The nanobody covered a surface of Darcynin 2, from Paenibacillus, where a helix dotted with alanines ran beside the edge of a β-sheet, with a hydrophobic groove between them and arginines nearby.

Target sequence: MTFCFVVLLEVDASWLALSREERRANAAGMYAAVARSAGKVQVRYFDADAFSGACTDFVVCLTDDLCAYHSLWEELKDSKPFAGGYLRIKDVVCGIENAFQAYETEVLGMERDAQSV

Starting nanobody: QVQLVESGGGMVQPGGSLRLSCAASGFTISDNIMSWVRRAPGKGPEWVSVILWDDSYTSYADSVEGRFTISRDNAKNTLYLQMNSLKPEDTALYYCARFEEERVFLDQYWGQGTQVTVSS

Structure prediction before any mutation:
């Protein structure tokens, strides 16, 4: 069972004003945490600034391991970029991939006898 | 254009050693976050090791700590994984991964993987 989390972020202008070295000094812990999670949580980052009034950026996390997701995001929230106010979570949306198809098959016992449309 | 090409996999007996290589092109490996991830038959991906841009930080999964060493050669633009005291449970497809800094977060790029098989 695969969960998809869409994490809407607000990136403060003060972060973008930092040099690359300054960003690295603040983000080293955050980056290490993402790298360590790569086997259990697939993370994809999107710059939404040109397209959205809802967020500046968002992150898509795909995982079948909710404990790994929770551990990752607790580490991220404790990291300097988040705790220091450079980054903020605006909202989180979660869904389950193919959940309705799985419900029809596994709970209702449907296969080739699927309901007519 | 970023490319990662793994090599050095093969068959080895338990207790043996292998060194995996990941040849990088399209970026300078020494200024990047690099990682090894493996996928055993019938299992999901498992993080193995990470190295940050300045080599001062390396980290390993508990299952490989003390047996595996991540390193890189800046002259060859190549990432390495030295695997010692190999066990049957180390049998997996090993992927090299690059984490590229974007304005805030990381993007991930993966190689095609190299097969390691540990059996008697």
């Amino acid at each position: 069972m695969t969960f998809c989390f869409v994490v809407l972020l607000e990136v403060d202008a003060s972060w973008l004003a930092l040099s690359r070295e300054e960003r690295r000094a603040n983000a080293a812990g955050m980056y290490a945490a993402v790298a360590r999670s790569a086997g259990k949580v697939q993370v994809r980052y999107f710059d939404a600034d040109a397209f959205s009034g809802a967020c500046t950026d968002f992150v898509v996390c795909l995982t079948d391991d909710l404990c790994a997701y929770h551990s990752l995001w607790e580490e991220l929230k404790d990291s300097k970029p988040f705790a220091g106010g450079y980054l903020r979570i605006k909202d989180v949306v979660c869904g389950i991939e193919n959940a309705f198809q799985a419900y029809e098959t596994e709970v209702l016992g449907m296969e080739r006898d699927a309901q007519s449309v | 254009q970023v490319q990662l090409v793994e090599s050095g996999g093969g068959m080895v007996q338990p207790g043996g050693s292998l060194r995996l290589s990941c040849a990088a092109s399209g970026f300078t490996i020494s200024d990047n976050i690099m990682s090894w991830v493996r996928r055993a038959p019938g299992k999901g991906p498992e993080w193995v090791s990470v190295i940050l841009w300045d080599d001062s930080y390396t980290s390993y999964a508990d299952s490989v700590e003390g047996r595996f060493t991540i390193s890189r050669d800046n002259a060859k633009n190549t990432l390495y994984l030295q695997m010692n005291s190999l066990k049957p449970e180390d049998t997996a497809l090993y992927y090299c991964a690059r984490f590229e800094e974007e304005r805030v977060f990381l993007d991930q790029y993966w190689g095609q993987g190299t097969q390691v098989t540990v059996s008697s």

All structures and binding effects here were a model's predictions, presumably reasonable guesses but not measurements. Numbering is sequential along each chain and follows no antibody scheme. Each trial was made on the reference, the best design so far, and its edits were carried forward only after a predicted gain.

Trial 1 made F99->V and V104->I in CDR3. F99 had rested on target A35 and A38, and V104 on V11, Y45 and L87. Computed binding went down, and the nanobody could not be placed reliably. Lost aromatic surface or crowding at 104 may have been responsible.

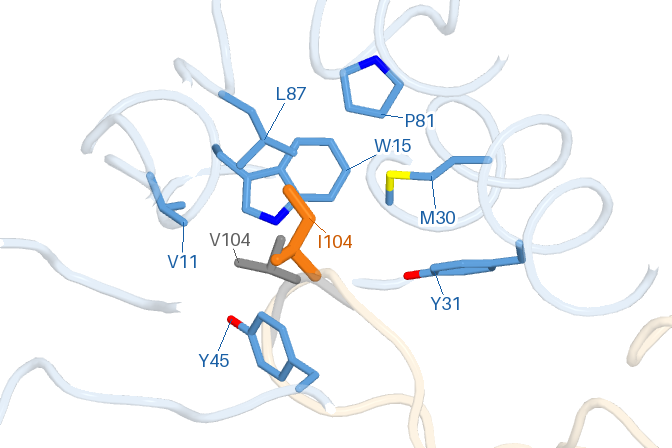
V104->I near target V11, Y45 and L87, with the old side chain gray, the new orange and target residues blue. The close-ups each come from a single predicted structure, whose polar contacts are dashed; only those that persist from model to model count as bonds in the text.

Trial 2 combined L52->D in CDR2 with R103->Q. L52 had grazed target A28, while R103 formed salt bridges with D47, D49 and D57. A large predicted loss followed, leaving no dependable pose. Burying a carboxylate beside alanine may have been costly, though the two edits were not separated.

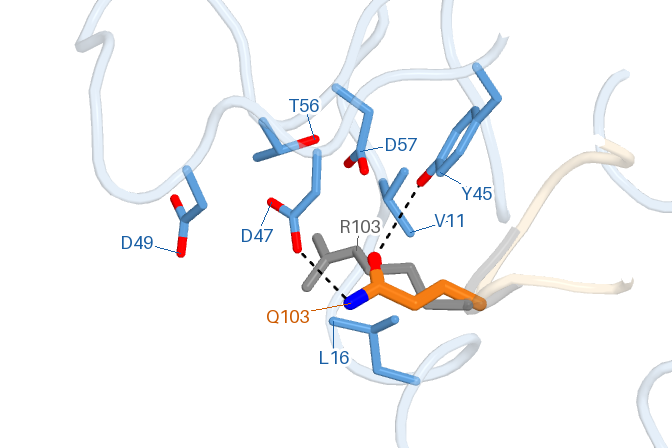
R103->Q beside target D47, D49 and D57.

Trial 3 made I33->Y, E102->I, R103->E and F105->M. The old residues had touched, respectively, target Y31, Y45, the three aspartates, and a pocket including V34, V59 and L76. Computed binding went down sharply, with no convincing complex. Charge repulsion and a poorly filled pocket were both plausible causes.

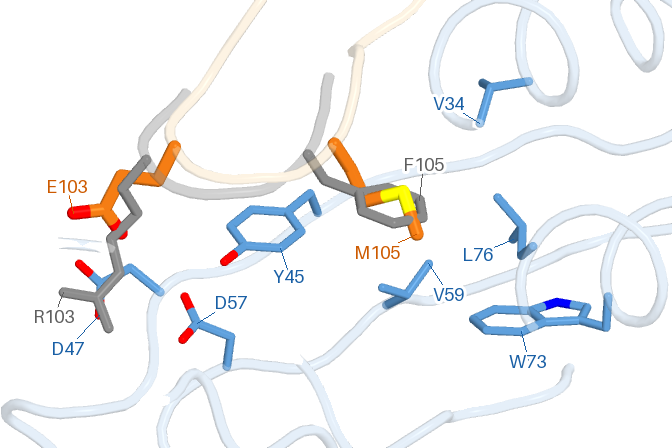
F105->M and R103->E among target V34, D47, D57 and V59.

Trial 4 paired R103->T, at the target aspartates, with Q108->E, where glutamine had hydrogen-bonded to the backbone of target V43. Computed binding stayed about level. The new residues only brushed Y45 and A38, suggesting that the salt bridges had offered little net benefit, perhaps because pairing charges means stripping away their water.

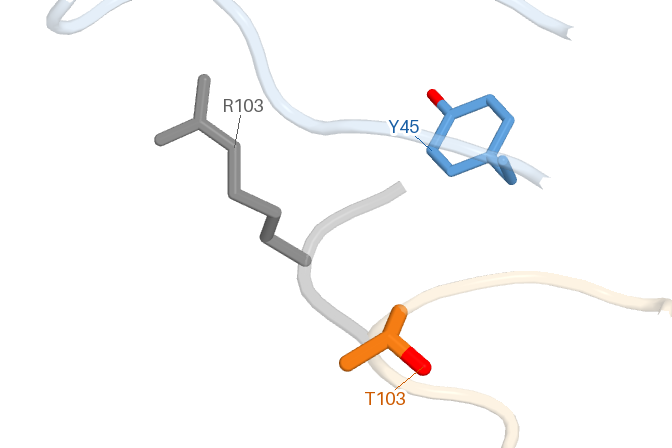
R103->T near target Y45, with the old binder laid onto the new pose.

Trial 5 introduced I29->F, N32->D, D55->G and E102->G. Only E102 had made a steady contact, with target Y45. There was no clear predicted gain or loss, so the start remained the reference. None of the new residues engaged the target, and the glutamate appeared dispensable.

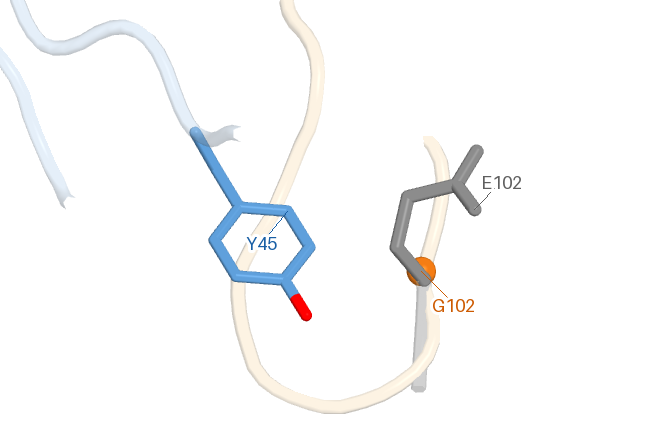
E102->G beside target Y45.

Trial 6 made R103->S and D107->S, replacing the salt-bridging arginine and an aspartate that had skimmed target Y45. Computed binding went up, and this design became the reference. S103 hydrogen-bonded to Y45, while S107 bonded to its backbone and lay against R44. Binder Q108 also gained a backbone-to-backbone hydrogen bond with V43. Together, the small polar residues probably let CDR3 settle along the sheet edge.

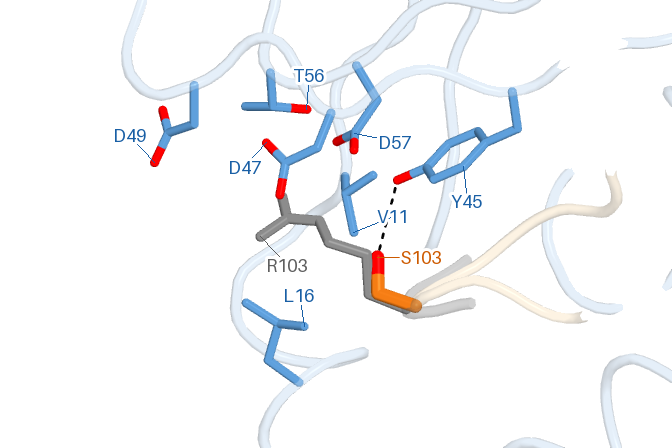
R103->S near target Y45, D47, D49 and D57.

Trial 7 tested L52->F and W53->I. L52 had lightly touched target A28, and W53 had lain against R24 and Y31. The predicted loss was large and the pose became uncertain. Isoleucine may have been a poor substitute for a broad ring against arginine and tyrosine.

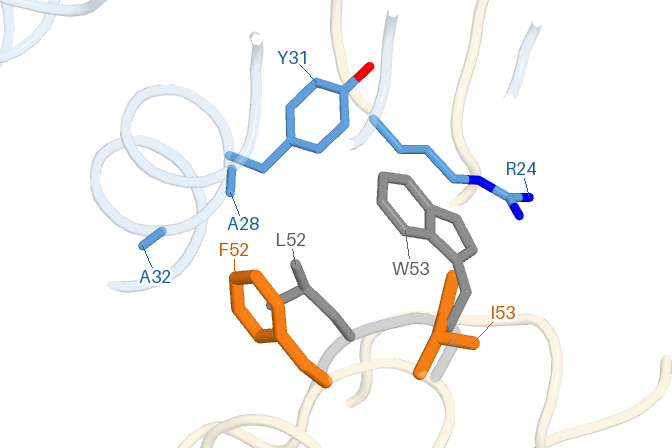
L52->F and W53->I facing target R24, A28, Y31 and A32.

Trial 8 joined L52->F, near target A28, with E102->G, where glutamate had contacted Y45. The pair gave a predicted gain and entered the reference. F52 spread over A28, Y31 and A32, while G102 hardly reached Y45. The ring probably filled space above the short alanine side chains, which also pointed to W53->I as the trouble in trial 7.

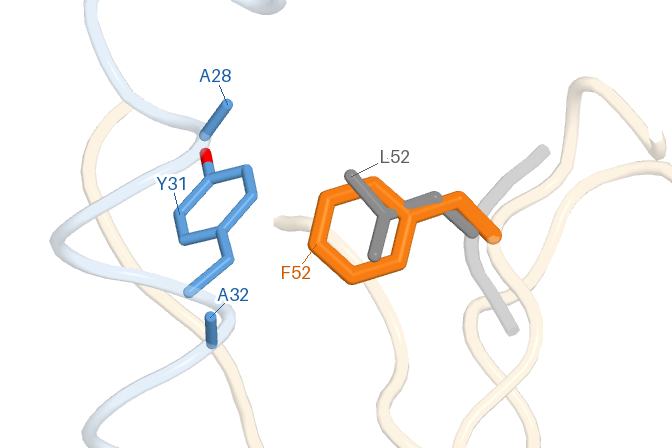
L52->F beside target A28, Y31 and A32.

Trial 9 made I29->F, N32->D, F99->H and Q108->E. The first two sites had no lasting contacts; F99 had covered target V34, A35 and A38, and Q108 had bonded to the backbones of V41 and V43. Computed binding went up, and all four edits were kept. H99 touched only A35, while E108 retained the backbone pairing with V43 and added a backbone hydrogen bond with R44. Binder D31 and E101 gained polar contacts with R24 and R20, respectively. These bonds may have helped, but no single edit could be credited.

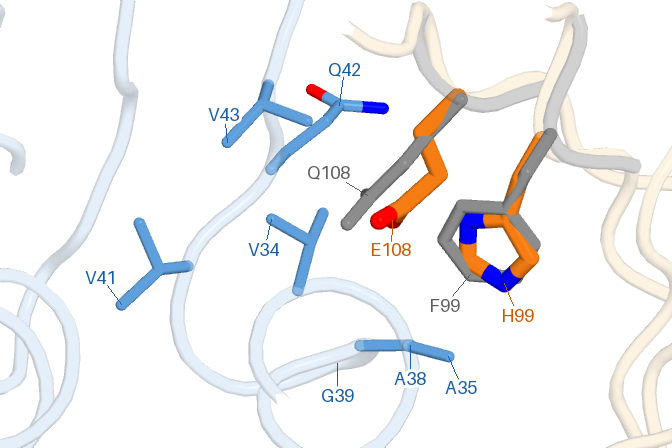
Q108->E and F99->H near target A35, A38, V41 and V43.

Trial 10 combined D55->G and T58->I, both without steady contacts, with H99->F and S103->T. H99 had touched target A35, and S103 had bonded to W15 and Y45. Computed binding was essentially unchanged, and the reference stood. F99 regained V34 and A38, perhaps offsetting lost hydrogen bonds to Y45 and R44.

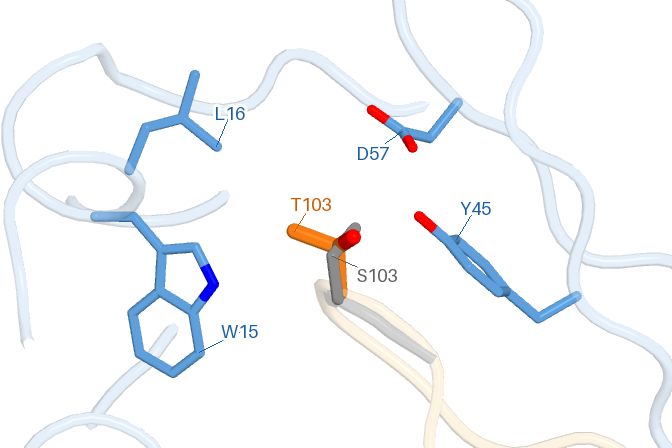
S103->T near target W15, L16, Y45 and D57.

Trial 11 made D31->P, S35->T, L106->A and S107->N. D31 had engaged target R20 and R24, S35 had grazed A35, L106 had covered Y31 and V34, and S107 had met R44 and Y45. Computed binding went down steeply. P31 lost the salt bridge, N107 left R44, and target Y31 lost most of its cover from binder positions 53, 101 and 106. A looser hold on the helical face was the likely reason.

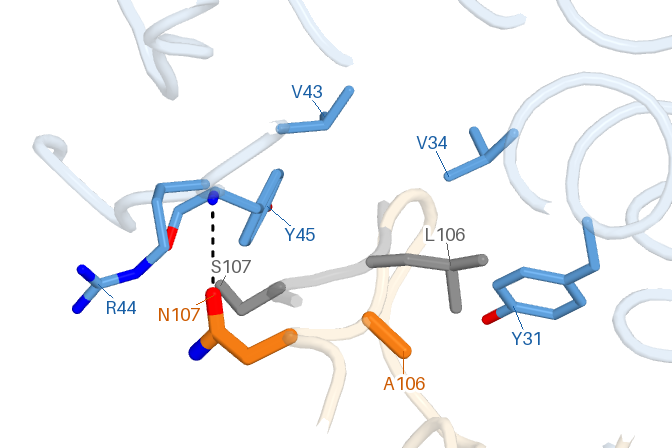
L106->A and S107->N beside target Y31, V34, R44 and Y45.

In trial 12, H99->Y and S103->W replaced the histidine on target A35 and the serine bonded to W15 and Y45. The result was a predicted loss. Y99 added V34 and W103 reached R23, but the hydrogen bond to Y45 disappeared. The added bulk may have fitted the loop poorly.

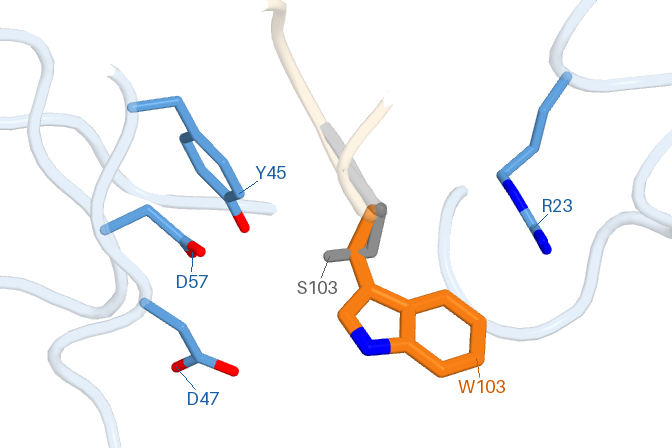
S103->W near target R23, Y45, D47 and D57.

Trial 13 made W53->E, E101->Y, V104->I and Y109->Q. W53 had contacted target R24 and Y31, E101 had paired with R20 and R24, V104 had nestled against V11, Y45 and L87, and Y109 had leaned on R44. A large predicted loss left no trustworthy pose. Removing two rings and the salt bridges offered an explanation, although V104->I, shared with trial 1, was also suspect.

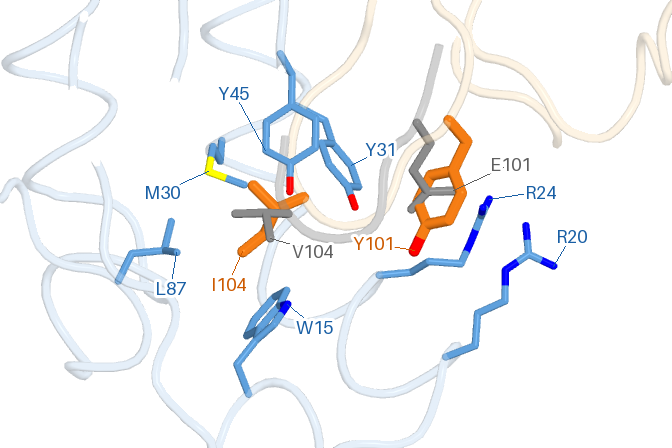
V104->I and E101->Y among target R20, R24, Y45 and L87.

Trial 14 brought together T58->I, H99->F, S103->G and E108->Q. T58 had no steady partner, H99 had met target A35, S103 had bonded to W15 and Y45, and E108 had contacted A38, V43 and R44. Computed binding went down despite broader packing by F99. Position 103 lost its bond to Y45, and 108 its bond to R44. Trial 10 had tolerated similar changes, so glycine's flexibility or the missing charge may have mattered more.

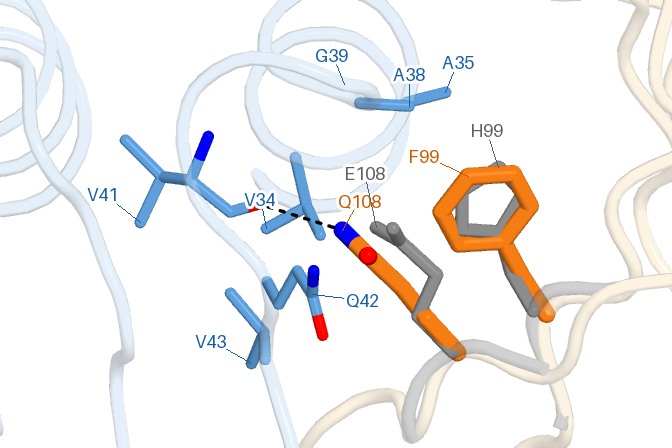
E108->Q and H99->F near target V34, A38, V41 and V43.

Trial 15 applied Y57->D and Y109->H to tyrosines that had rested on target A32 and R44, respectively. This produced a predicted loss. Neither replacement kept a steady contact, suggesting that one or both rings had supplied useful packing.

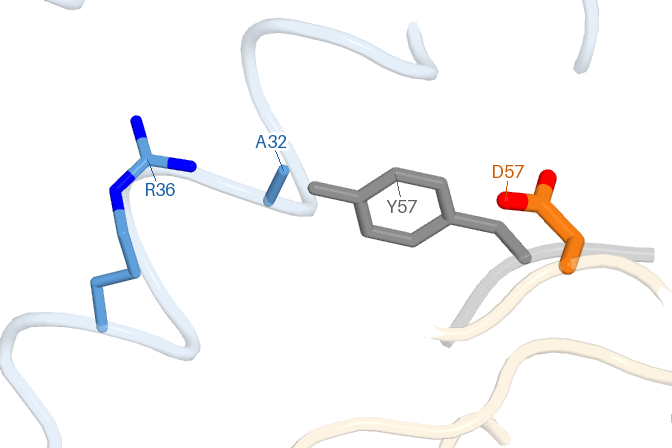
Y57->D beside target A32 and R36.

Trial 16 made F105->W and S107->P. F105 had occupied the target pocket lined by M30, V34, V43, Y45, V59, W73 and L76, and S107 had bonded to the Y45 backbone. Computed binding went far down, and no reliable pose emerged. Tryptophan may have overfilled the pocket, while proline, rigid and unable to donate a hydrogen bond, may have disrupted pairing with the strand.

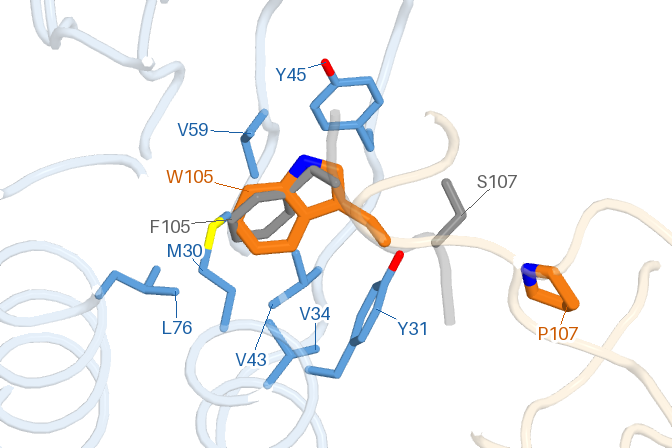
F105->W and S107->P among target M30, V34, Y45 and L76.

Trial 17 paired W53->Y with E108->Q. W53 had spanned target R24 and Y31, while E108 had touched A38, V43 and R44. A predicted loss resulted. Y53 reached only R24, and Q108 bonded to the V34 and V43 backbones but no longer to R44. Either the smaller ring or the altered bonding could have been responsible.

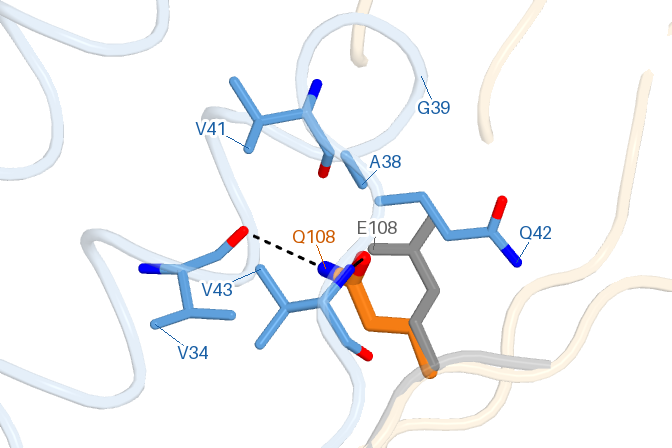
E108->Q near target V34, A38 and V43.

Trial 18 combined F52->L, where the ring had covered target A28 and A32, with E108->Q beside A38, V43 and R44. Computed binding went down markedly. L52 made no steady contact, while Q108 behaved much as in trial 17. The larger loss here therefore suggested that the ring at 52 mattered considerably.

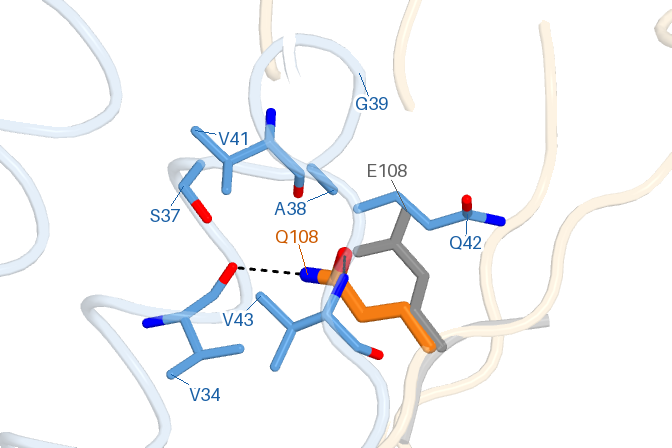
E108->Q beside target V34, S37, A38 and V43.

The best design was the reference established in trial 9, with a confidently modelled interface and a large predicted gain over the start. It carried I29->F, N32->D, L52->F, F99->H, E102->G, R103->S, D107->S and Q108->E.

Final nanobody: QVQLVESGGGMVQPGGSLRLSCAASGFTFSDDIMSWVRRAPGKGPEWVSVIFWDDSYTSYADSVEGRFTISRDNAKNTLYLQMNSLKPEDTALYYCARHEEGSVFLSEYWGQGTQVTVSS

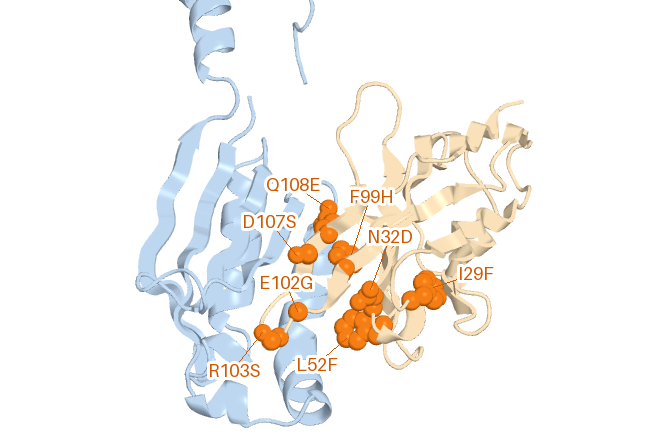
The final complex, with the target pale blue, the binder pale orange and side chains that differ from the start as orange spheres.

The predictions favored a binder that filled the target's groove with closely fitting hydrophobic side chains, V104 and F105, flanked by L106. They favored aromatic F52, W53 and Y57 along the helical face, and acidic D31 and E101 opposite target R20 and R24. At the sheet edge, the preferred combination was small polar residues at binder positions 103 and 107, glutamate at 108 and tyrosine at 109; salt bridges to the target aspartates appeared unnecessary. Because edits came in groups, the warnings remained inferences, but the predictions argued against shrinking the CDR2 rings, placing acids at 52, 57 or 103, enlarging the final side chains at 103 to 105 (except for threonine at 103), trimming L106, or putting proline at 31 or 107.